Reshaping an Antibody Interface with a CASTOR ACT Domain Protein

The target was a CASTOR ACT domain-containing protein from Gammaproteobacteria, possibly a single domain of it, and the binder was an antibody Fv. All structures and outcomes here were computed, not measured.

Target: MSKQTLQLHSTEFTIHSLDAVHNWLALEVVGPLGFSLTGIMANISGVLAKANISIFAISTYDTDYVLVKKQAINDAIKSLKKDGYNVIGDSL

Starting design: VH: QVQLVQSGAEVKKPGESVKVSCKASGYNFRYYYIHWVRQAPGQGLEWMGWIFAYDDDTQYNEKFKGRVTITADKSTSTAYMELSSLRSEDTAVYYCARMTPRDHYWGQGTTVTVSS VL: DIQMTQSPSSLSASVGDRVTITCKASQNVEDALAWYQQKPGKAPKLLISSASYLRSGVPSRFSGSGSGTDFTLTISSLQPEDFATYFCQQIYSYPLTFGQGTKVEIK

Backbone model:
């Protein structure tokens, strides 16, 4: 059985602070259950850090999301799948 | 908003099968897990299994494996749970639930009574 | 399988009382714990997720705490509408399992 399922969303995000960083895509932690969100977010962050992929993590009322730059998304998906995650989405 | 509407109550005899439906609305059905949980009188809640409509993957509680089949129809946004070889101890309220890591939405429940 | 054991199985309390219900997991479940309220004839209602995250629309008198194996649901000032059965559920490991329930009665 694979690890958790991550849903890639096609919507692009821009993150604003003192300046804007454009073209982020979101990977939503969908399930299945059988984990803690803290543990999954730590593992996902570690996998992507080893691949030198910058992330932005967001917690919402229903789950957590990991944002990855659009140009890095294919490498991020490859790294996550290699670590046993199921990555889904209409564009995949 | 998220809604799960289940089929009506069933009365069955031992040895028969029951199939309960769970129609989902208010979200993209194919991208989320639907769980089935039952509650027998005096027994508490038991997790039965889940289906992921995207790829029809399932996982079952070993207690029910061999008797439970969970399916999904993406065209109608409906999940189904079928329990075969019914026994009197299968008398329970059966719930479907959409469970994300932090938010759980439950159907209204379907009472299944198994009596001779 | 991870067994979830609630204490007490039932209690009686007066309106305004502080009520504490505990849930003990047989193994570490980190913070992967939910609390539910269930009234007769109704589906469970999610009160708290991830051990301590209060769900939208749930009164602030409800709170959850704990991690690992020991968890607590607290009702700071019991109200008449809080008469119900309360369940914990671990979502850390399959099969997902529930506590046996705690029935809260208002004196």
């Amino acid at each position: 059985m694979s690890k958790q399922t991550l849903q890639l969303h096609s919507t692009e995000f821009t993150i604003h602070s003192l300046d804007a960083v454009h073209n982020w895509l979101a990977l939503e932690v969908v399930g299945p259950l059988g984990f803690s969100l803290t543990g999954i977010m730590a593992n996902i962050s570690g996998v992507l850090a080893k691949a030198n992929i910058s992330i932005f993590a967001i917690s919402t009322y229903d789950t957590d999301y990991v944002l990855v730059k659009k140009q890095a998304i294919n490498d991020a998906i490859k790294s996550l799948k290699k670590d046993g995650y199921n990555v889904i989405g209409d564009s995949l | 908003q998220v809604q799960l509407v289940q089929s009506g109550a069933e009365v069955k005899k031992p040895g028969e099968s029951v199939k309960v439906s769970c129609k989902a609305s208010g979200y993209n059905f194919r991208y989320y897990y639907i769980h089935w949980v039952r509650q027998a009188p005096g027994q508490g809640l038991e997790w039965m299994g889940w289906i992921f409509a995207y790829d029809d993957d399932t996982q079952y509680n070993e207690k029910f494996k061999g008797r439970v089949t969970i399916t999904a129809d993406k065209s109608t946004s409906t999940a189904y749970m079928e329990l075969s070889s019914l026994r009197s101890e299968d008398t329970a309220v059966y719930y479907c639930a959409r469970m994300t890591p932090r938010d759980h939405y439950w159907g209204q429940g379907t009472t299944v009574t198994v009596s001779s | 399988d991870i067994q979830m054991t609630q204490s007490p199985s039932s209690l009686s309390a007066s309106v305004g009382d502080r009520v504490t219900i505990t849930c003990k997991a047989s193994q570490n479940v980190e913070d992967a714990l939910a609390w539910y309220q269930q009234k007769p004839g109704k589906a469970p209602k999610l009160l708290i997720s991830s051990a301590s995250y209060l769900r939208s629309g749930v009164p602030s008198r409800f709170s959850g705490s704990g991690s690992g194996t020991d968890f607590t649901l607290t009702i700071s000032s019991l109200q008449p509408e809080d008469f119900a059965t309360y369940f914990c559920q671990q979502i850390y490991s399959y099969p997902l399992t529930f506590g046996q329930g705690t029935k809260v009665e208002i004196k």

Numbering runs sequentially along each chain. H: and L: mark the antibody's heavy and light chains, and contacts without a prefix are target residues.

Initially, CDR-H1 and CDR-H2 lay against target strands bearing Thr5, Gln7, Glu28, Val30 and Ile88. CDR-L3 held the loop around Leu33 and Phe35, while CDR-H3 reached between that loop and another containing Tyr61 and Asp62. Each step modified the best design so far, the incumbent.

Step 1. H:Pro101, which packed against Phe35, Leu37 and Thr63, was changed to Tyr. Computationally, this variant bound more favorably than the starting design, and it became the incumbent. The tyrosine reached Gln4, Val29, Leu33, Leu37 and Ile40 and hydrogen-bonded to the backbone of Pro32 and Gly34. Its ring probably filled a largely hydrophobic pocket that proline could not.

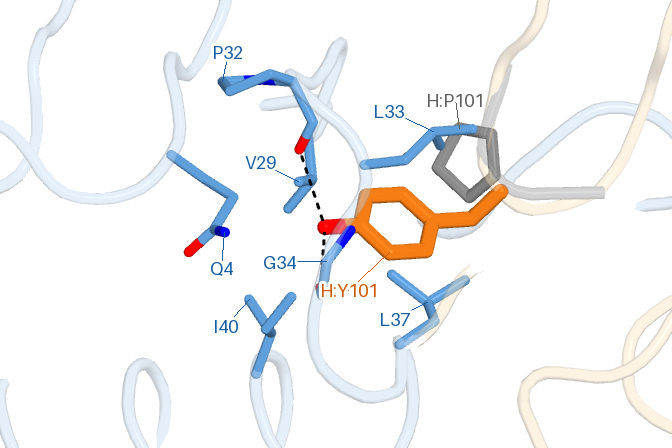
H:Pro101 to Tyr, with the old side chain gray, the new one orange and target residues, including Val29, Leu33, Leu37 and Ile40, blue. Here and below, any dashes link polar atoms that lie close in one sampled model; the text follows the consensus of the predictions, so the two can differ.

Step 2. L:Tyr92, which packed against Phe35 and shared a backbone hydrogen bond with it, was changed to Phe. The binder was predicted to be neither more nor less potent, and the incumbent stayed. Both contacts survived, suggesting that the hydroxyl contributed little.

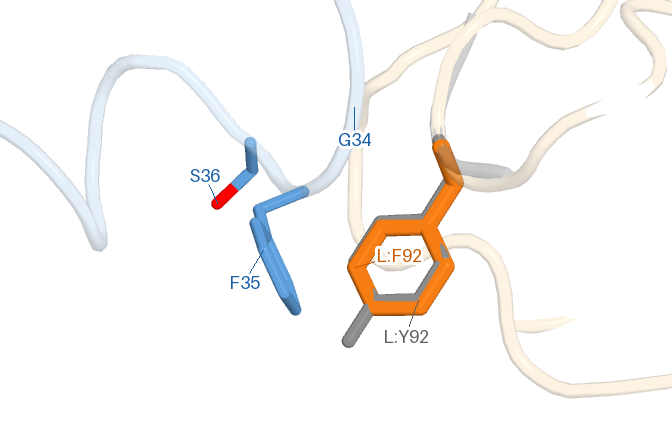
L:Tyr92 to Phe, beside Gly34, Phe35 and Ser36.

Step 3. L:Leu96, which only grazed Leu33, was changed to Ile. This yielded a predicted binder equivalent to the incumbent and was not retained. Isoleucine packed against Leu33, but exchanging one aliphatic isomer for another apparently mattered little.

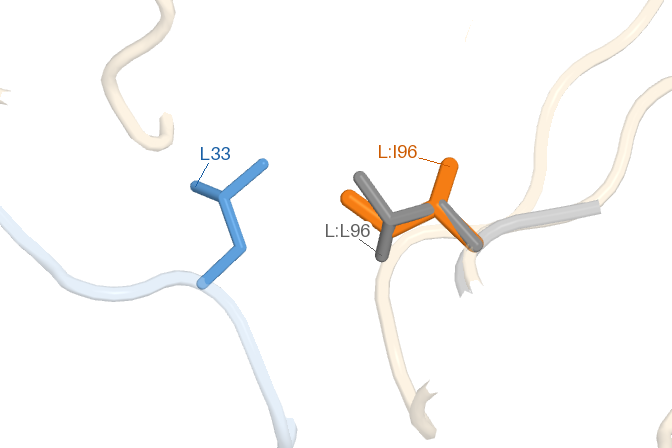
L:Leu96 to Ile, beside Leu33.

Step 4. H:Tyr31 to Asp was combined with H:Tyr33 to Asn. The first tyrosine had covered Gln7 and Ile88 through Asp90; the second had hydrogen-bonded to Thr5 and covered Val30 through Pro32. The calculation indicated a probably worse binder, and both were discarded. The aspartate retained Gln7 and Ile88 but lost Gly89 and Asp90, while the asparagine touched only Pro32. Short polar side chains likely covered too little surface, though neither was tested alone.

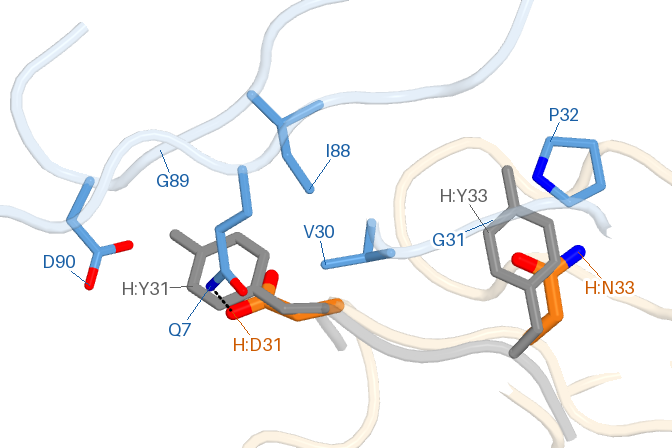
H:Tyr31 to Asp and H:Tyr33 to Asn, near Gln7, Val30, Pro32, Ile88 and Asp90.

Step 5. Three substitutions came together: H:Asn28 to Lys, H:Phe52 to Leu and L:Tyr94 to Phe. The asparagine had no steady contact, the phenylalanine packed against Thr5 and Ile88, and the tyrosine packed against Leu33 and hydrogen-bonded to its backbone. Predicted binding shifted favorably, and all three were carried forward. H:Lys28 made no lasting contact, H:Leu52 merely brushed the strands, and L:Phe94 packed against Met1, Pro32 and Leu33. Elsewhere, H:Arg98 gained a salt bridge to Asp62. Added nonpolar packing may have helped, but no single substitution could be credited.

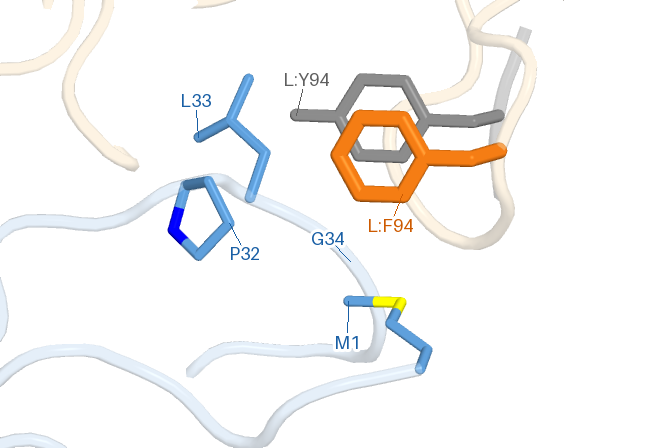
L:Tyr94 to Phe, beside Met1, Pro32 and Leu33.

Step 6. H:Tyr101, seated among Val29, Leu33, Leu37 and Ile40, was changed to Lys. In the model, this variant bound far less favorably than the incumbent and was dropped. Lysine formed a salt bridge with Asp64 but left the hydrophobic pocket, and H:His35 and H:Met99 lost their packing on Leu33. The ion pair apparently could not replace the ring's packing.

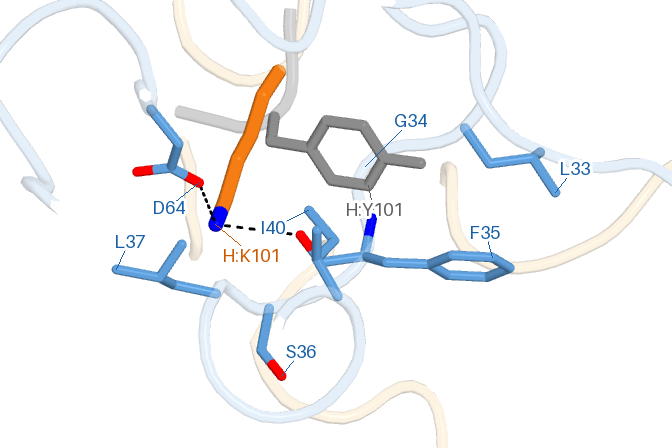
H:Tyr101 to Lys, near Leu33, Leu37, Ile40 and Asp64.

Step 7. H:Thr100 to Met accompanied L:Tyr53 to Arg. The threonine had hydrogen-bonded to Asp62, and the tyrosine had lightly touched Thr60 and Tyr61. The pair made the binder more potent by prediction, giving a new incumbent. Methionine packed against Val30, Asp62 and Thr63; arginine packed against Tyr61 and hydrogen-bonded to its backbone, a bond that L:Arg55 gave up. H:Tyr101 also gained a backbone bond with Asp62. Either long side chain may have improved the fit around this loop.

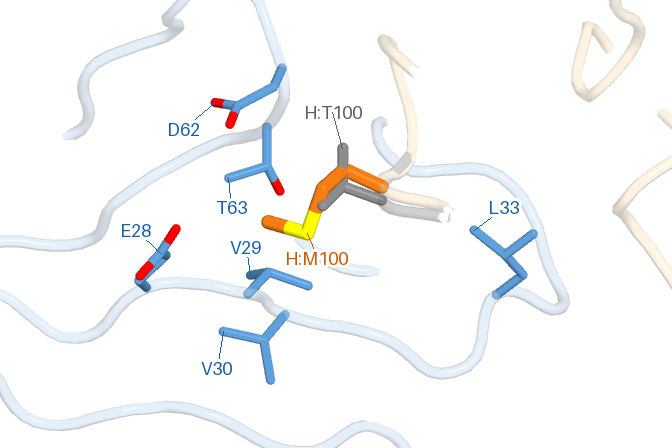
H:Thr100 to Met, near Val30, Asp62 and Thr63.

Step 8. H:Met100, lying against Val30, Asp62 and Thr63, was changed to Tyr, and L:Tyr92, against Phe35, to Trp. These yielded a looser predicted binder and were not kept. The new tyrosine added Val29 and hydrogen bonds to Asp64, and the tryptophan added Ser36. However, H:Tyr101 and H:Arg102 lost their backbone bonds with Asp62, suggesting that added bulk displaced CDR-H3.

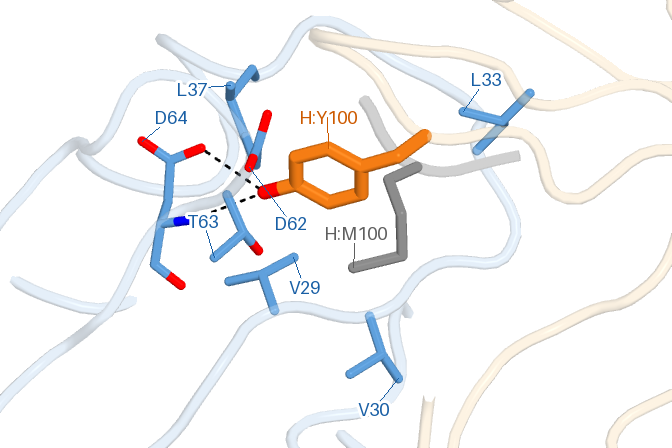
H:Met100 to Tyr, near Val29, Val30, Asp62 and Asp64.

Step 9. H:Tyr33 to Phe was paired with H:Tyr105 to Glu. The former tyrosine had hydrogen-bonded to Thr5 and packed against it and Val30 through Pro32; the latter had skimmed Tyr61. The computed change was probably neutral, and the incumbent stood. Phenylalanine kept the packing without the hydrogen bond, and glutamate found no steady partner. At H:33, the ring seemed to matter more than the hydroxyl.

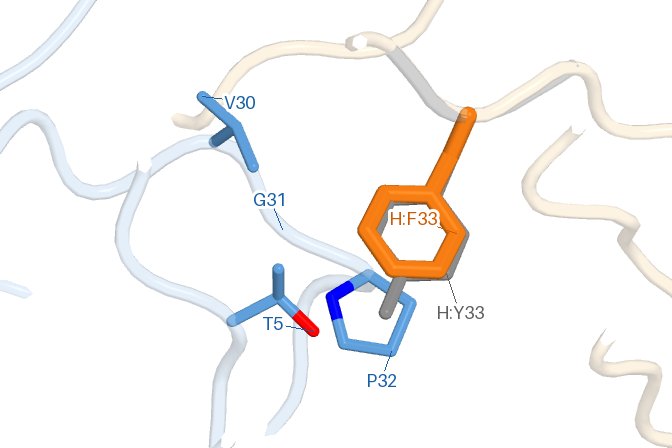
H:Tyr33 to Phe, beside Thr5, Val30, Gly31 and Pro32.

Step 10. H:Met100 to Asn was combined with L:Tyr92 to Phe, altering the residues against Val30, Asp62 and Thr63 and against Phe35, respectively. Predicted binding shifted sharply for the worse, and neither was retained. Asparagine made only glancing contacts, and H:His35 lost its hold on Pro32 and Leu33. Since L:Phe92 kept its contacts and had been neutral alone, the shorter, polar asparagine was the likely cause.

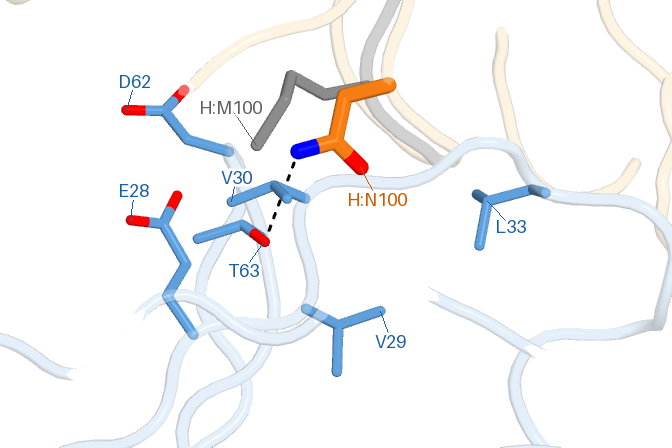
H:Met100 to Asn, near Val30, Leu33, Asp62 and Thr63.

Step 11. Three positions reverted: H:Met100 to Thr, H:Tyr101 to Pro and L:Arg53 to Tyr. These had engaged Val30 and the Asp62 loop, the hydrophobic pocket, and Tyr61, respectively. Computationally, the variant bound much less favorably, so the incumbent remained. Threonine offered only a hydrogen bond to the Asp62 backbone, proline touched just Val30 and Thr63, and tyrosine had no stable contact. The combined loss of packing plausibly explained the decline.

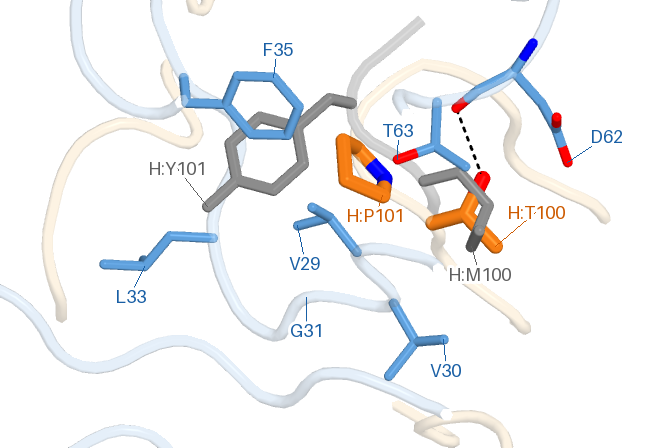
H:Tyr101 to Pro and H:Met100 to Thr, near Val29, Val30, Leu33, Asp62 and Thr63.

Step 12. H:Tyr32 to Phe accompanied H:Arg102 to Leu. The tyrosine had hydrogen-bonded to Gln7 and Glu28; the arginine had bonded to the backbone of Thr60, Asp62 and Thr63 and formed a salt bridge with Asp64. The pair rendered the binder less potent in the model and was discarded. Phenylalanine retained only Val30. Leucine packed against Leu37 and Tyr61 through Thr63, but of the polar contacts kept only the Asp62 backbone bond. Removing partners for acidic target residues at either site could have been responsible.

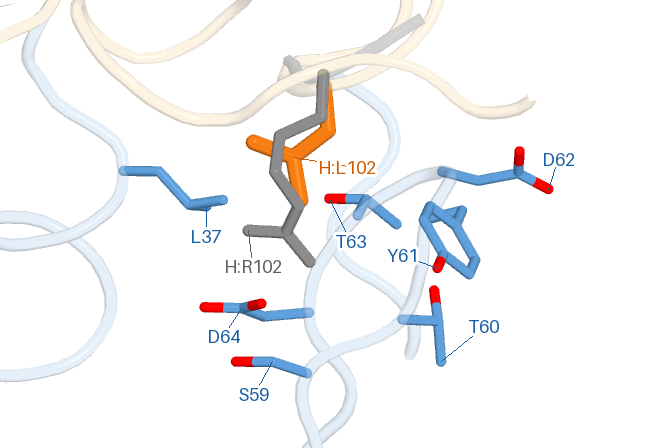
H:Arg102 to Leu, near Leu37, Thr60, Asp62, Thr63 and Asp64.

Step 13. L:Tyr92, still against Phe35, was changed to Phe alone in the current incumbent. This yielded an equivalent predicted binder and was not adopted. The packing and backbone bond persisted, again suggesting a dispensable hydroxyl.

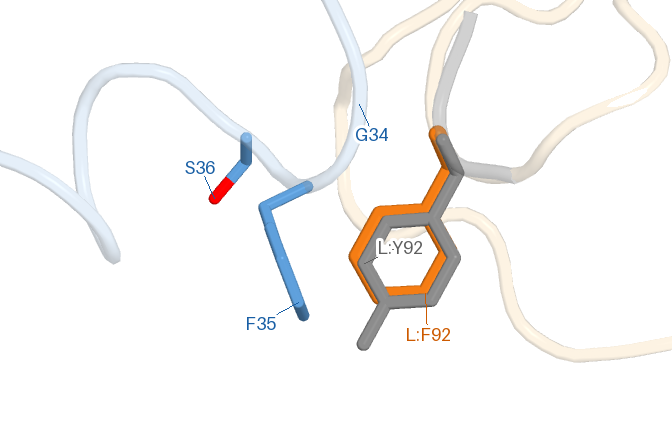
L:Tyr92 to Phe, with Gly34, Phe35 and Ser36.

Step 14. H:Tyr101, in the hydrophobic pocket, was changed to Glu, and L:Tyr92, against Phe35, to Phe. The prediction was a probably worse binder, and the incumbent stayed. Glutamate packed only against Leu37 and brought negative charge near Asp64, while L:Phe92 kept its backbone bond but lost its packing. With L:Phe92 neutral alone, the vacated pocket and charge repulsion were the likelier causes.

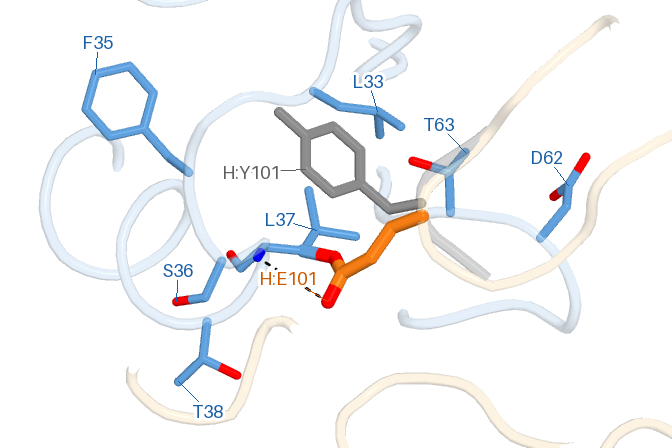
H:Tyr101 to Glu, near Leu33, Leu37, Asp62 and Thr63.

Step 15. H:Tyr101, contacting Val29, Leu33, Leu37 and Ile40, was changed to Thr. This shifted predicted binding unfavorably and was not kept. Threonine retained Leu37 and the Asp62 backbone bond and hydrogen-bonded to Thr63, but lost the rest of the pocket. Even an uncharged replacement thus fell short, probably for lack of size.

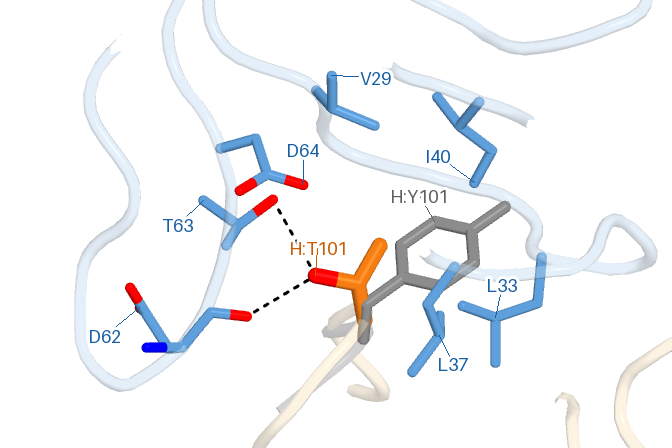
H:Tyr101 to Thr, near Val29, Leu33, Leu37, Ile40 and Thr63.

The best design was the incumbent from step 7, carrying H:Lys28, H:Leu52, H:Met100, H:Tyr101, L:Arg53 and L:Phe94. It was predicted to bind far better than the start, with a confidently modelled interface.

Final design: VH: QVQLVQSGAEVKKPGESVKVSCKASGYKFRYYYIHWVRQAPGQGLEWMGWILAYDDDTQYNEKFKGRVTITADKSTSTAYMELSSLRSEDTAVYYCARMMYRDHYWGQGTTVTVSS VL: DIQMTQSPSSLSASVGDRVTITCKASQNVEDALAWYQQKPGKAPKLLISSASRLRSGVPSRFSGSGSGTDFTLTISSLQPEDFATYFCQQIYSFPLTFGQGTKVEIK

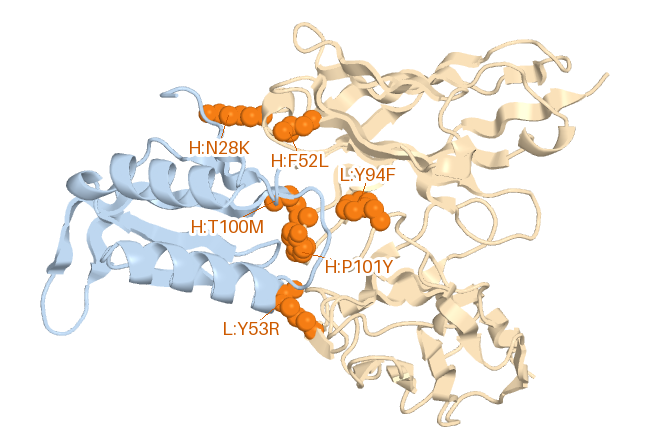
The final complex, with the target pale blue, the binder pale orange and side chains differing from the start as orange spheres.

The clearest preference in the predictions was for tyrosine at H:101, filling the pocket of Val29, Leu33, Leu37 and Ile40; proline, lysine, glutamate and threonine all fared worse. On evidence from combined substitutions, the predictions also favored flexible, nonpolar methionine at H:100, aromatic rings at H:31 and H:33, hydrogen-bonding tyrosine at H:32, and arginines at H:102 and L:53 along the Tyr61 to Asp64 stretch. Phenylalanine suited L:94 beside Leu33, while L:92 accepted tyrosine or phenylalanine and L:96 leucine or isoleucine. They argued against trading broad packing for short polar groups, stripping polar partners from Glu28 and Asp64, and adding bulk that disturbs the backbone bonds between CDR-H3 and Asp62.